Substitutions in an antibody Fv directed at an AsnC family regulator

The binder, an antibody Fv, covers a surface of an AsnC family transcriptional regulator from Celeribacter persicus that runs from a helix through a loop into a strand, with a second helix alongside. All structures and changes in binding described here are computed from modelled interfaces, and none is measured.

Target sequence: MTQSTYIRRLERLRKTGIVKTIREEVDWRALGYAVEVSLRITLDKTEPRAFDEFIASAREVPEVISIGTFLGRVDARLLVIARNMADYQRIYRDKILTLPHMTDIEALMQVATIKDSQSVPL

Starting design: VH: DVQLQESGPGLVKPSQSLSLTCTVTGYSITKIFPWNWIRQFPGNKLEWMGYIVNERVISYNPSLKSRISITRDTSKNQFFLQLNSVTTEDTATYYCAILRGSKDYWGQGTLVTVSA VL: DIVLTQSPTIMSVSPGEKVTLTCSASSSVRTSTLYWYQQKPGSSPKVWIYSTSNLASGVPARFSGSGSGTSYSLTISSMEAEDAASYFCLQLSDGINTFGGGTKLELK

Predicted structure:
């Protein structure tokens, strides 16, 4: 596949909305981070300061490498990396459970990567 | 409408185990939060004893680590404190609590006296 | 292991006076995990200030909190009779919660 053909396929995928962005992704596993956890967060909806205070605090956690926000039952998603499960448990206890205004946390532990297509399908 | 209520024996003999139950209503104990035990000694000093989030995430005060166990029963919406080998120095009011943000919840406390 | 020291153990204050309660930590504590609790006799402790400076719901505006590192304070701009209580600081670090020894605030 030529480079120009690859670029044209990429642009078509962006125009259809299938691919919203192409970003270089850091291989955290190669850097020694063997654990990756997605946390789905529900915030206290009766506290008007909840969202801003939660986000400000979550941004200060180094092991949180991604923060997404949502409308619906789940208000935010945190992507947490750790070197191993003991390290994750320490991060969770010390840095995640202390975040303000959470009413629910759902943890999704990555067991295996079945497909990891960071490149654009062409 | 979240309520926590401590229950258990008010009197325990030295060298025995202290066992308390926290019954939670109005909120599911399966929520991923720290469910704490805290005690208050005569003279008002507070001591955090430990918490359970779930069976894989438990934290204990290092001063109690050899004697303490915190467990839960999700079918009854309860969590438990066990403190082994008690002495008269373990005489205190015991609270269960959720310690978070601008909204925490405490039980009303239960006095446990350790004496012969 | 972090130790929180509150001094004095008892403080007597006249109505209308400014009150400053202190909490000193043996090592640096994050402002996001520093709390203040109020307790009146016969009642369980109540969170009063969270994350160093945020007032819990229902706490009068005369209260404020500040600090960083090893030094934290709770301030009452003008003492009222209902403010007489015991006040405790709490920190959360490394999965361990630590209470200060408390200050009993009395009305003169």
């Amino acid at each position: 596949m030529t480079q120009s053909t690859y670029i044209r396929r990429l642009e078509r995928l962006r125009k259809t909305g299938i691919v919203k962005t192409i970003r270089e992704e850091v291989d955290w596993r190669a850097l020694g981070y063997a654990v990756e956890v997605s946390l789905r967060i529900t915030l206290d909806k009766t506290e008007p300061r909840a969202f801003d205070e939660f986000i400000a605090s979550a941004r200060e956690v180094p092991e949180v490498i991604s923060i997404g926000t949502f409308l619906g039952r789940v208000d935010a998603r945190l992507l947490v990396i750790a070197r191993n499960m003991a390290d994750y448990q320490r991060i969770y206890r010390d840095k995640i459970l202390t975040l303000p205004h959470m009413t629910d946390i759902e943890a999704l532990m990555q067991v295996a990567t079945i497909k990891d297509s960071q490149s654009v399908p062409l | 409408d979240v309520q926590l209520q401590e229950s258990g024996p008010g009197l325990v003999k030295p060298s025995q185990s202290l066992s308390l139950t926290c019954t939670v209503t109005g909120y599911s104990i399966t929520k991923i939060f720290p469910w704490n035990w805290i005690r208050q000694f005569p003279g008002n000093k507070l001591e955090w004893m430990g918490y359970i989030v779930n069976e894989r995430v438990i934290s204990y005060n290092p001063s109690l680590k050899s004697r303490i166990s915190i467990t839960r029963d999700t079918s009854k919406n309860q969590f438990f404190l066990q403190l082994n080998s008690v002495t008269t120095e373990d005489t205190a009011t015991y609270y269960c609590a959720i310690l978070r943000g601008s909204k925490d919840y405490w039980g009303q406390g239960t006095l446990v006296t350790v004496s012969a | 292991d972090i130790v929180l020291t509150q001094s004095p153990t008892i403080m007597s204050v006249s109505p209308g006076e400014k009150v400053t309660l202190t909490c000193s930590a043996s090592s640096s504590v994050r402002t996001s995990t520093l709390y203040w609790y109020q307790q009146k006799p016969g009642s369980s402790p109540k969170v009063w200030i969270y994350s160093t400076s945020n007032l819990a719901s229902g706490v009068p505006a005369r209260f404020s909190g500040s600090g960083s590192g090893t030094s934290y304070s709770l301030t009452i701009s003008s003492m009222e009779a209902e403010d007489a209580a015991s006040y405790f600081c709490l920190q959360l670090s490394d999965g361990i919660n630590t209470f200060g020894g408390g200050t009993k605030l009395e009305l003169k």

Residues are numbered sequentially along each chain, not by an antibody convention. Binder residues are called heavy or light.

At the start, heavy CDR-H1 lies along target T103 to I105, while heavy Y51 and V57 rest against target R93. Light T33 and L92 meet target T98 in the loop, and light Y50 and L55 reach target R49 and E53 in the second helix. This design is the initial running best.

Round 1. For the light S93->H variant, the predicted strength of binding grows. This CDR-L3 position only grazes target D94, whether it holds serine or the larger histidine, so the contacts do not explain the gain. The substitution is carried forward.

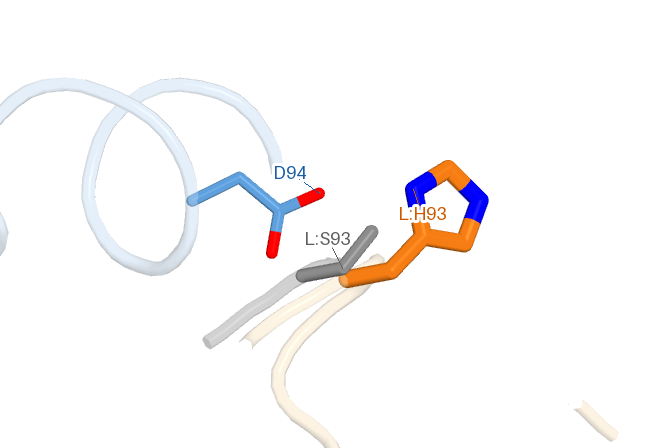
Light S93->H near target D94, with the old side chain in gray, the new one in orange and target residues in blue. Here and below, any dashes link polar atoms that lie close in one sampled model; the text follows the consensus of the predictions, so the two can differ.

Round 2. With heavy K31->R, heavy F33->R, light Y35->H and light L92->P, modelled binding moves sharply downward, and the complex cannot be placed reliably. In the running best, heavy K31 forms a salt bridge with target D104, and heavy F33 lies against target M102, T103 and D104. Light L92 rests on target T98, which light Y35 only brushes. Replacing an aromatic ring with a charge, or constraining CDR-L3 with proline, could each be costly, but the effects cannot be separated. None is kept.

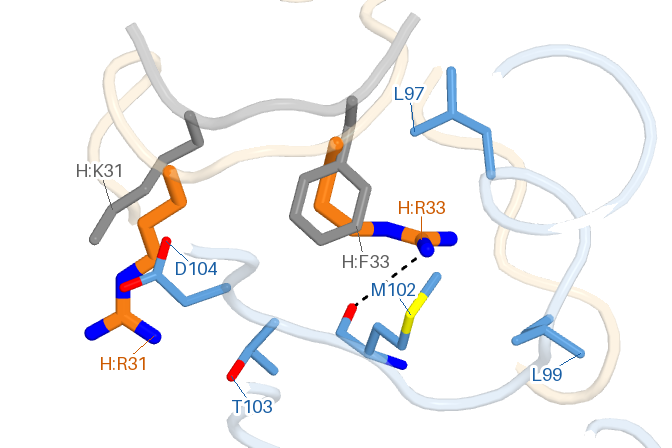
Heavy F33->R and K31->R, with target L97, L99, M102, T103 and D104.

Round 3. After heavy R100->L, the binder is predicted to bind far more loosely and has no dependable pose. The arginine, in CDR-H3, donates a hydrogen bond to the backbone of target M102. Leucine is shorter and has no side-chain donor, which may account for part of the loss. Arginine stays.

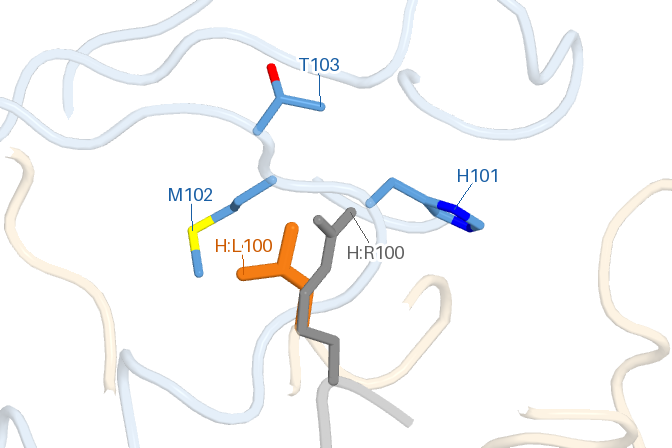
Heavy R100->L, with target H101, M102 and T103.

Round 4. Light N97->E seems not to matter for predicted binding. Neither the asparagine nor the glutamate at this CDR-L3 position holds a steady contact with the target, so the added charge appears to have no partner. The running best is unchanged.

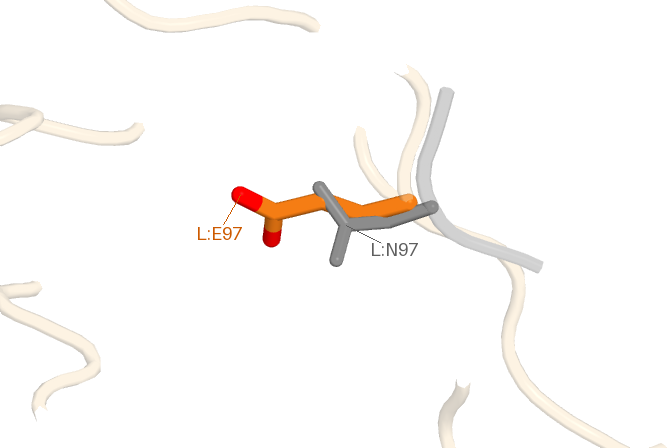
Light N97->E, with no target residue close enough to be drawn.

Round 5. The sequence containing light L92->H is expected to bind about as tightly as the running best. Histidine keeps the leucine's contact with target T98 and adds a hydrogen bond to the backbone of target R93. Elsewhere, the salt bridge from heavy K103 to target D44 disappears, and the two changes may offset each other. The substitution is not adopted.

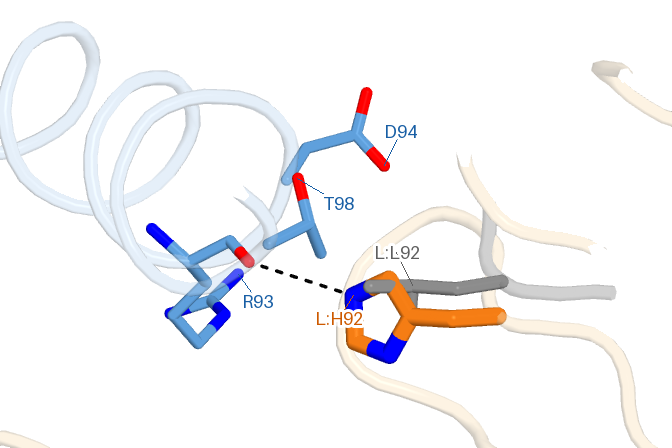
Light L92->H, with target R93, D94 and T98.

Round 6. If heavy R56->E, heavy V57->F, light L92->I and light G95->M are made together, the binder is predicted to bind better. In CDR-H2, heavy R56 only skims target Q89, whereas E56 hydrogen-bonds to it through its own backbone. Heavy F57 lies against target Q89 and Y92, in place of the valine's contact with R93. In CDR-L3, light I92 sits against target R93 and D94, where the leucine met T98. Light M95 keeps the glycine's backbone hydrogen bond to target D94 and adds a side chain that covers Q89, R90 and R93.

Elsewhere, heavy I32, F33 and P34 pick up target A107, L97 and R93, respectively. Light D94 is no longer close to the like charge of target D94, and light Y50 stops packing against target E53. Fuller nonpolar cover of the helix plausibly helps, though no single substitution can be credited. All four are carried forward.

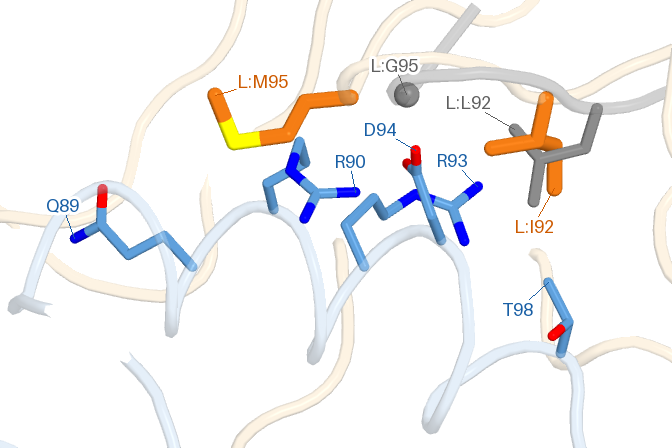
Light G95->M and L92->I, with target Q89, R90, R93, D94 and T98.

Round 7. For the heavy R100->K variant, computed binding strength shrinks greatly, and the pose becomes uncertain. The arginine now makes only glancing contact with target L97, L99, M102 and T103, so its contacts do not explain a loss this large. Since both leucine and lysine fare badly, the shape or hydrogen-bonding capacity of the guanidinium group may matter beyond its charge. Arginine is retained.

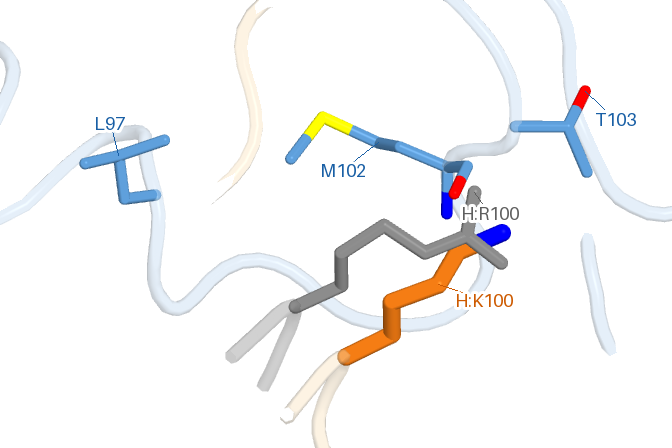
Heavy R100->K, with target L97, M102 and T103.

Round 8. Per the model, binding after heavy Y27->N moves steeply downward, with no reliable placement on the target. The tyrosine, in CDR-H1, hydrogen-bonds to the backbone of target T103. Asparagine is also polar, but it is probably too short to span that distance and lacks a ring that may support the binder's loop. The substitution is discarded.

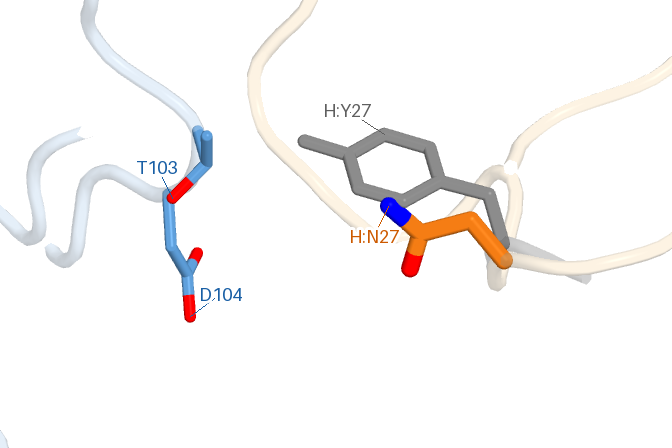
Heavy Y27->N overlaid on the earlier design's pose, with target T103 and D104.

Round 9. After heavy F33->E, light Y50->W, light I92->L and light D94->A, the binder likely binds much more loosely, and the model cannot settle on a complex. In the running best, heavy F33 spans target L97 and M102 to I105, where a glutamate would bring negative charge near D104. Light Y50, a framework residue, hydrogen-bonds to target E53 and H101 and lies against P100 and H101, and tryptophan lacks its hydroxyl. Light I92 meets target R93 and D94, while light D94 rests on target R90 and bonds through its backbone to target D94. Any of the four could contribute, and all are dropped.

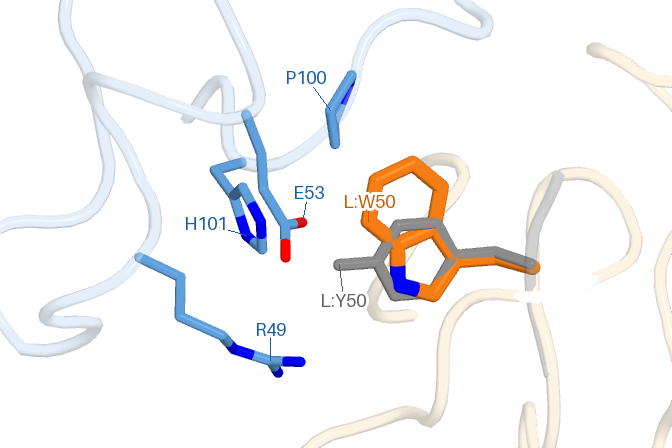
Light Y50->W overlaid on the earlier design's pose, with target R49, E53, P100 and H101.

Round 10. Heavy Y27->R, heavy Y51->S, light A56->T and light I92->L together seem to hurt predicted binding badly, leaving no trustworthy pose. The set removes the tyrosine that bonds to the target T103 backbone and the ring of heavy Y51 that lies on target R93. It also reshapes light I92 against target R93 and D94, and enlarges light A56, which is only just in reach of target R49. Round 8 makes heavy Y27 a suspect, but the cause is not isolated. The running best stands.

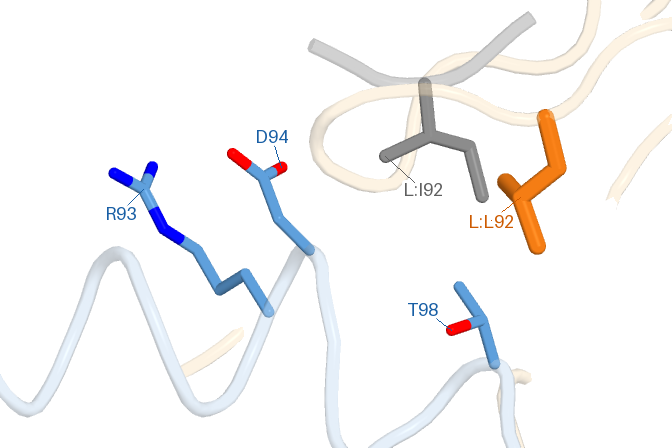
Light I92->L, with target R93, D94 and T98.

Round 11. The sequence containing light N97->L is predicted to bind far more loosely, and its position on the target is unresolved. In the running best, which now carries the round 6 substitutions, light N97 hydrogen-bonds to target R93. Leucine is similar in size but cannot accept that bond, and would probably leave a nonpolar group beside the charge. It is not kept.

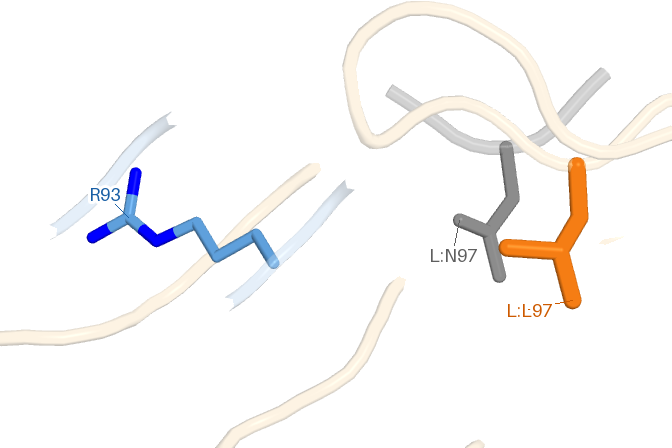
Light N97->L, with target R93.

Round 12. If heavy S102->F, heavy K103->D, light Y35->R and light D94->I are made, the binder is expected to bind much worse, and no credible pose emerges. Heavy S102, in CDR-H3, fits against target P100 and hydrogen-bonds to both the backbone and side chain of H101. Phenylalanine adds bulk there and removes the hydroxyl. Heavy K103 lies at the fringe of target D44, which could repel an aspartate. Light Y35 brushes target T98, and light D94 contacts target R90 and D94. The share of each substitution is unknown, and none is carried forward.

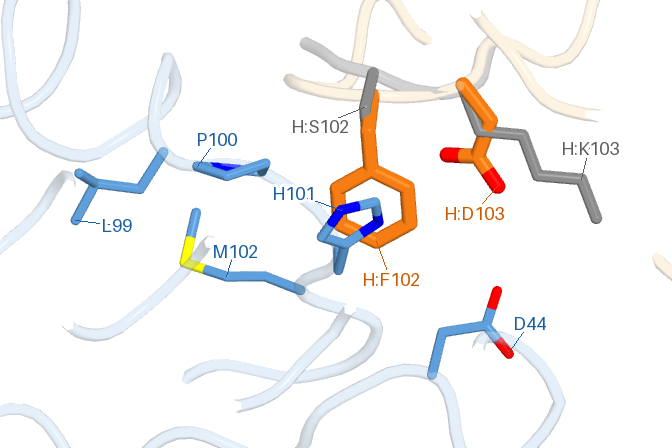
Heavy S102->F and K103->D overlaid on the earlier design's pose, with target D44, L99, P100, H101 and M102.

Round 13. For the heavy F33->Y variant, predicted binding strength falls markedly, and the model loses a reliable pose. Tyrosine adds only a hydroxyl to the ring that lies against target L97 and M102 to I105. The site may therefore be too snug for a longer or more polar residue, a reading consistent with the sets containing arginine and glutamate here. Phenylalanine stays.

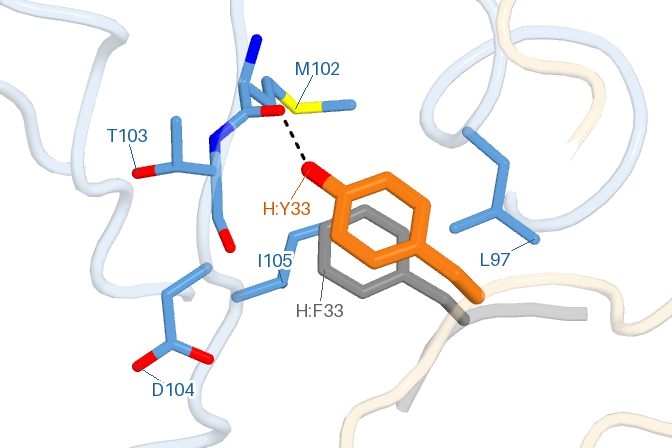
Heavy F33->Y, with target L97, M102, T103, D104 and I105.

Round 14. Per the model, binding after light N97->E moves strongly upward relative to the running best. The asparagine's hydrogen bond to target R93 becomes a salt bridge, and heavy R100 also settles against target T103. The same substitution is neutral in round 4, where this position has no steady partner. The round 6 substitutions appear to bring it within reach of the arginine, so that a negative charge now pays off. It is carried forward.

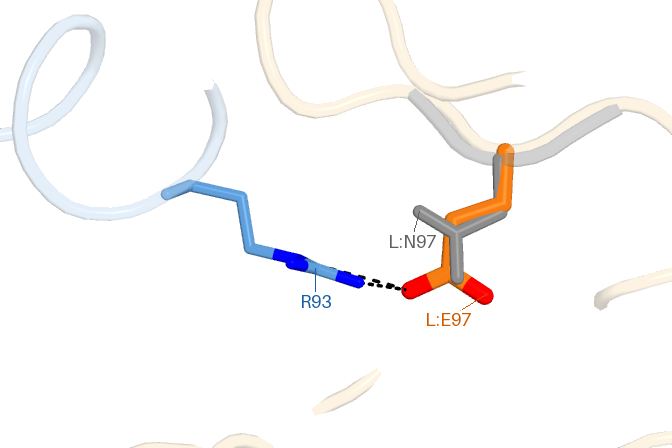
Light N97->E, with target R93.

Round 15. After light N54->R, the binder likely binds about as before. The asparagine, in CDR-L2, grazes target E53. Arginine grazes E53 and S57 but forms no salt bridge, which may be why its charge adds little. A backbone hydrogen bond appears between heavy G101 and target L97 without a clear computed benefit. The substitution is not adopted.

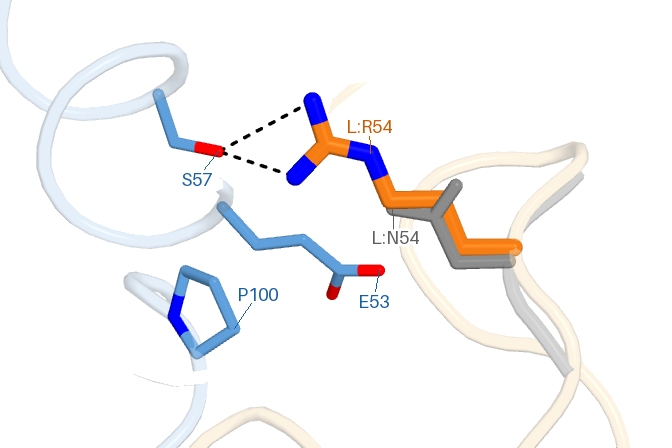
Light N54->R, with target E53, S57 and P100.

Round 16. Light A56->L seems to make little difference to modelled binding. Alanine and leucine both make only marginal contact with target R49, suggesting that extra bulk at this edge of CDR-L2 finds little to cover. The backbone bond between heavy G101 and target L97 appears here too. The running best is unchanged.

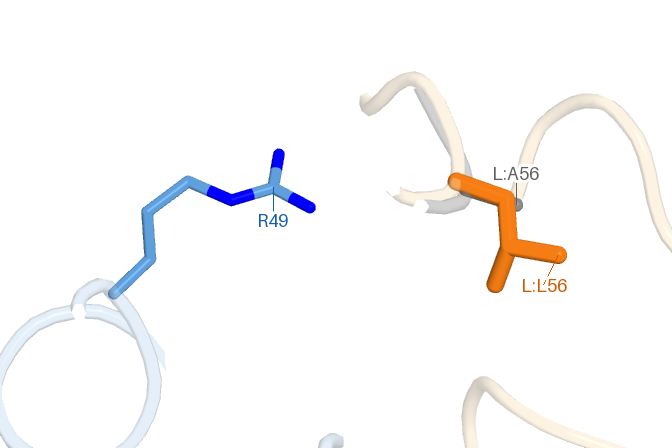
Light A56->L, with target R49.

The best design overall is that of round 14, which has a confidently modelled interface and is predicted to bind far better than the start. It carries heavy R56->E and V57->F, and light L92->I, S93->H, G95->M and N97->E.

Final design: VH: DVQLQESGPGLVKPSQSLSLTCTVTGYSITKIFPWNWIRQFPGNKLEWMGYIVNEEFISYNPSLKSRISITRDTSKNQFFLQLNSVTTEDTATYYCAILRGSKDYWGQGTLVTVSA VL: DIVLTQSPTIMSVSPGEKVTLTCSASSSVRTSTLYWYQQKPGSSPKVWIYSTSNLASGVPARFSGSGSGTSYSLTISSMEAEDAASYFCLQIHDMIETFGGGTKLELK

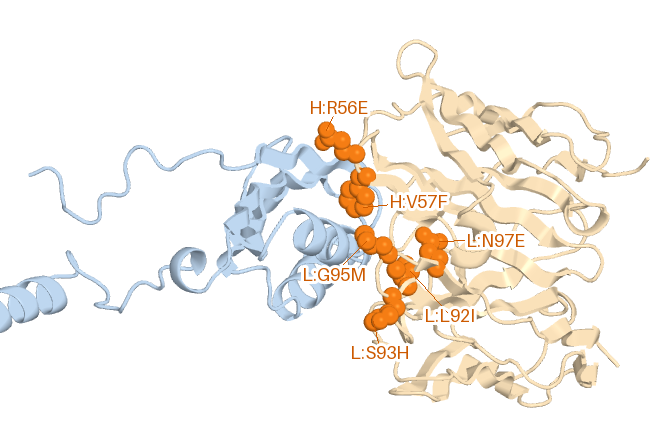
The whole final complex, with the target in pale blue, the binder in pale orange and side chains that differ from the start as orange spheres.

Along the target's loop and strand, the predictions favor keeping phenylalanine at heavy 33 against L97 and M102 to I105, with tyrosine at heavy 27 and arginine at heavy 100 bonding to the T103 backbone. Even tyrosine at heavy 33 or lysine at heavy 100 is strongly disfavored. Heavy K31 at target D104, heavy S102 at H101 and light Y50 at E53 and H101 supply further polar contacts, though none is tested alone.

On the helix from target Q89 to D94, the predictions favor nonpolar cover from heavy F57, light I92 and light M95, supported only as a set with heavy E56. Once the binder's pose brings light 97 near target R93, they favor glutamate there and strongly disfavor leucine. Added charge or bulk at light 54 and 56, on the rim of the interface, brings no predicted gain.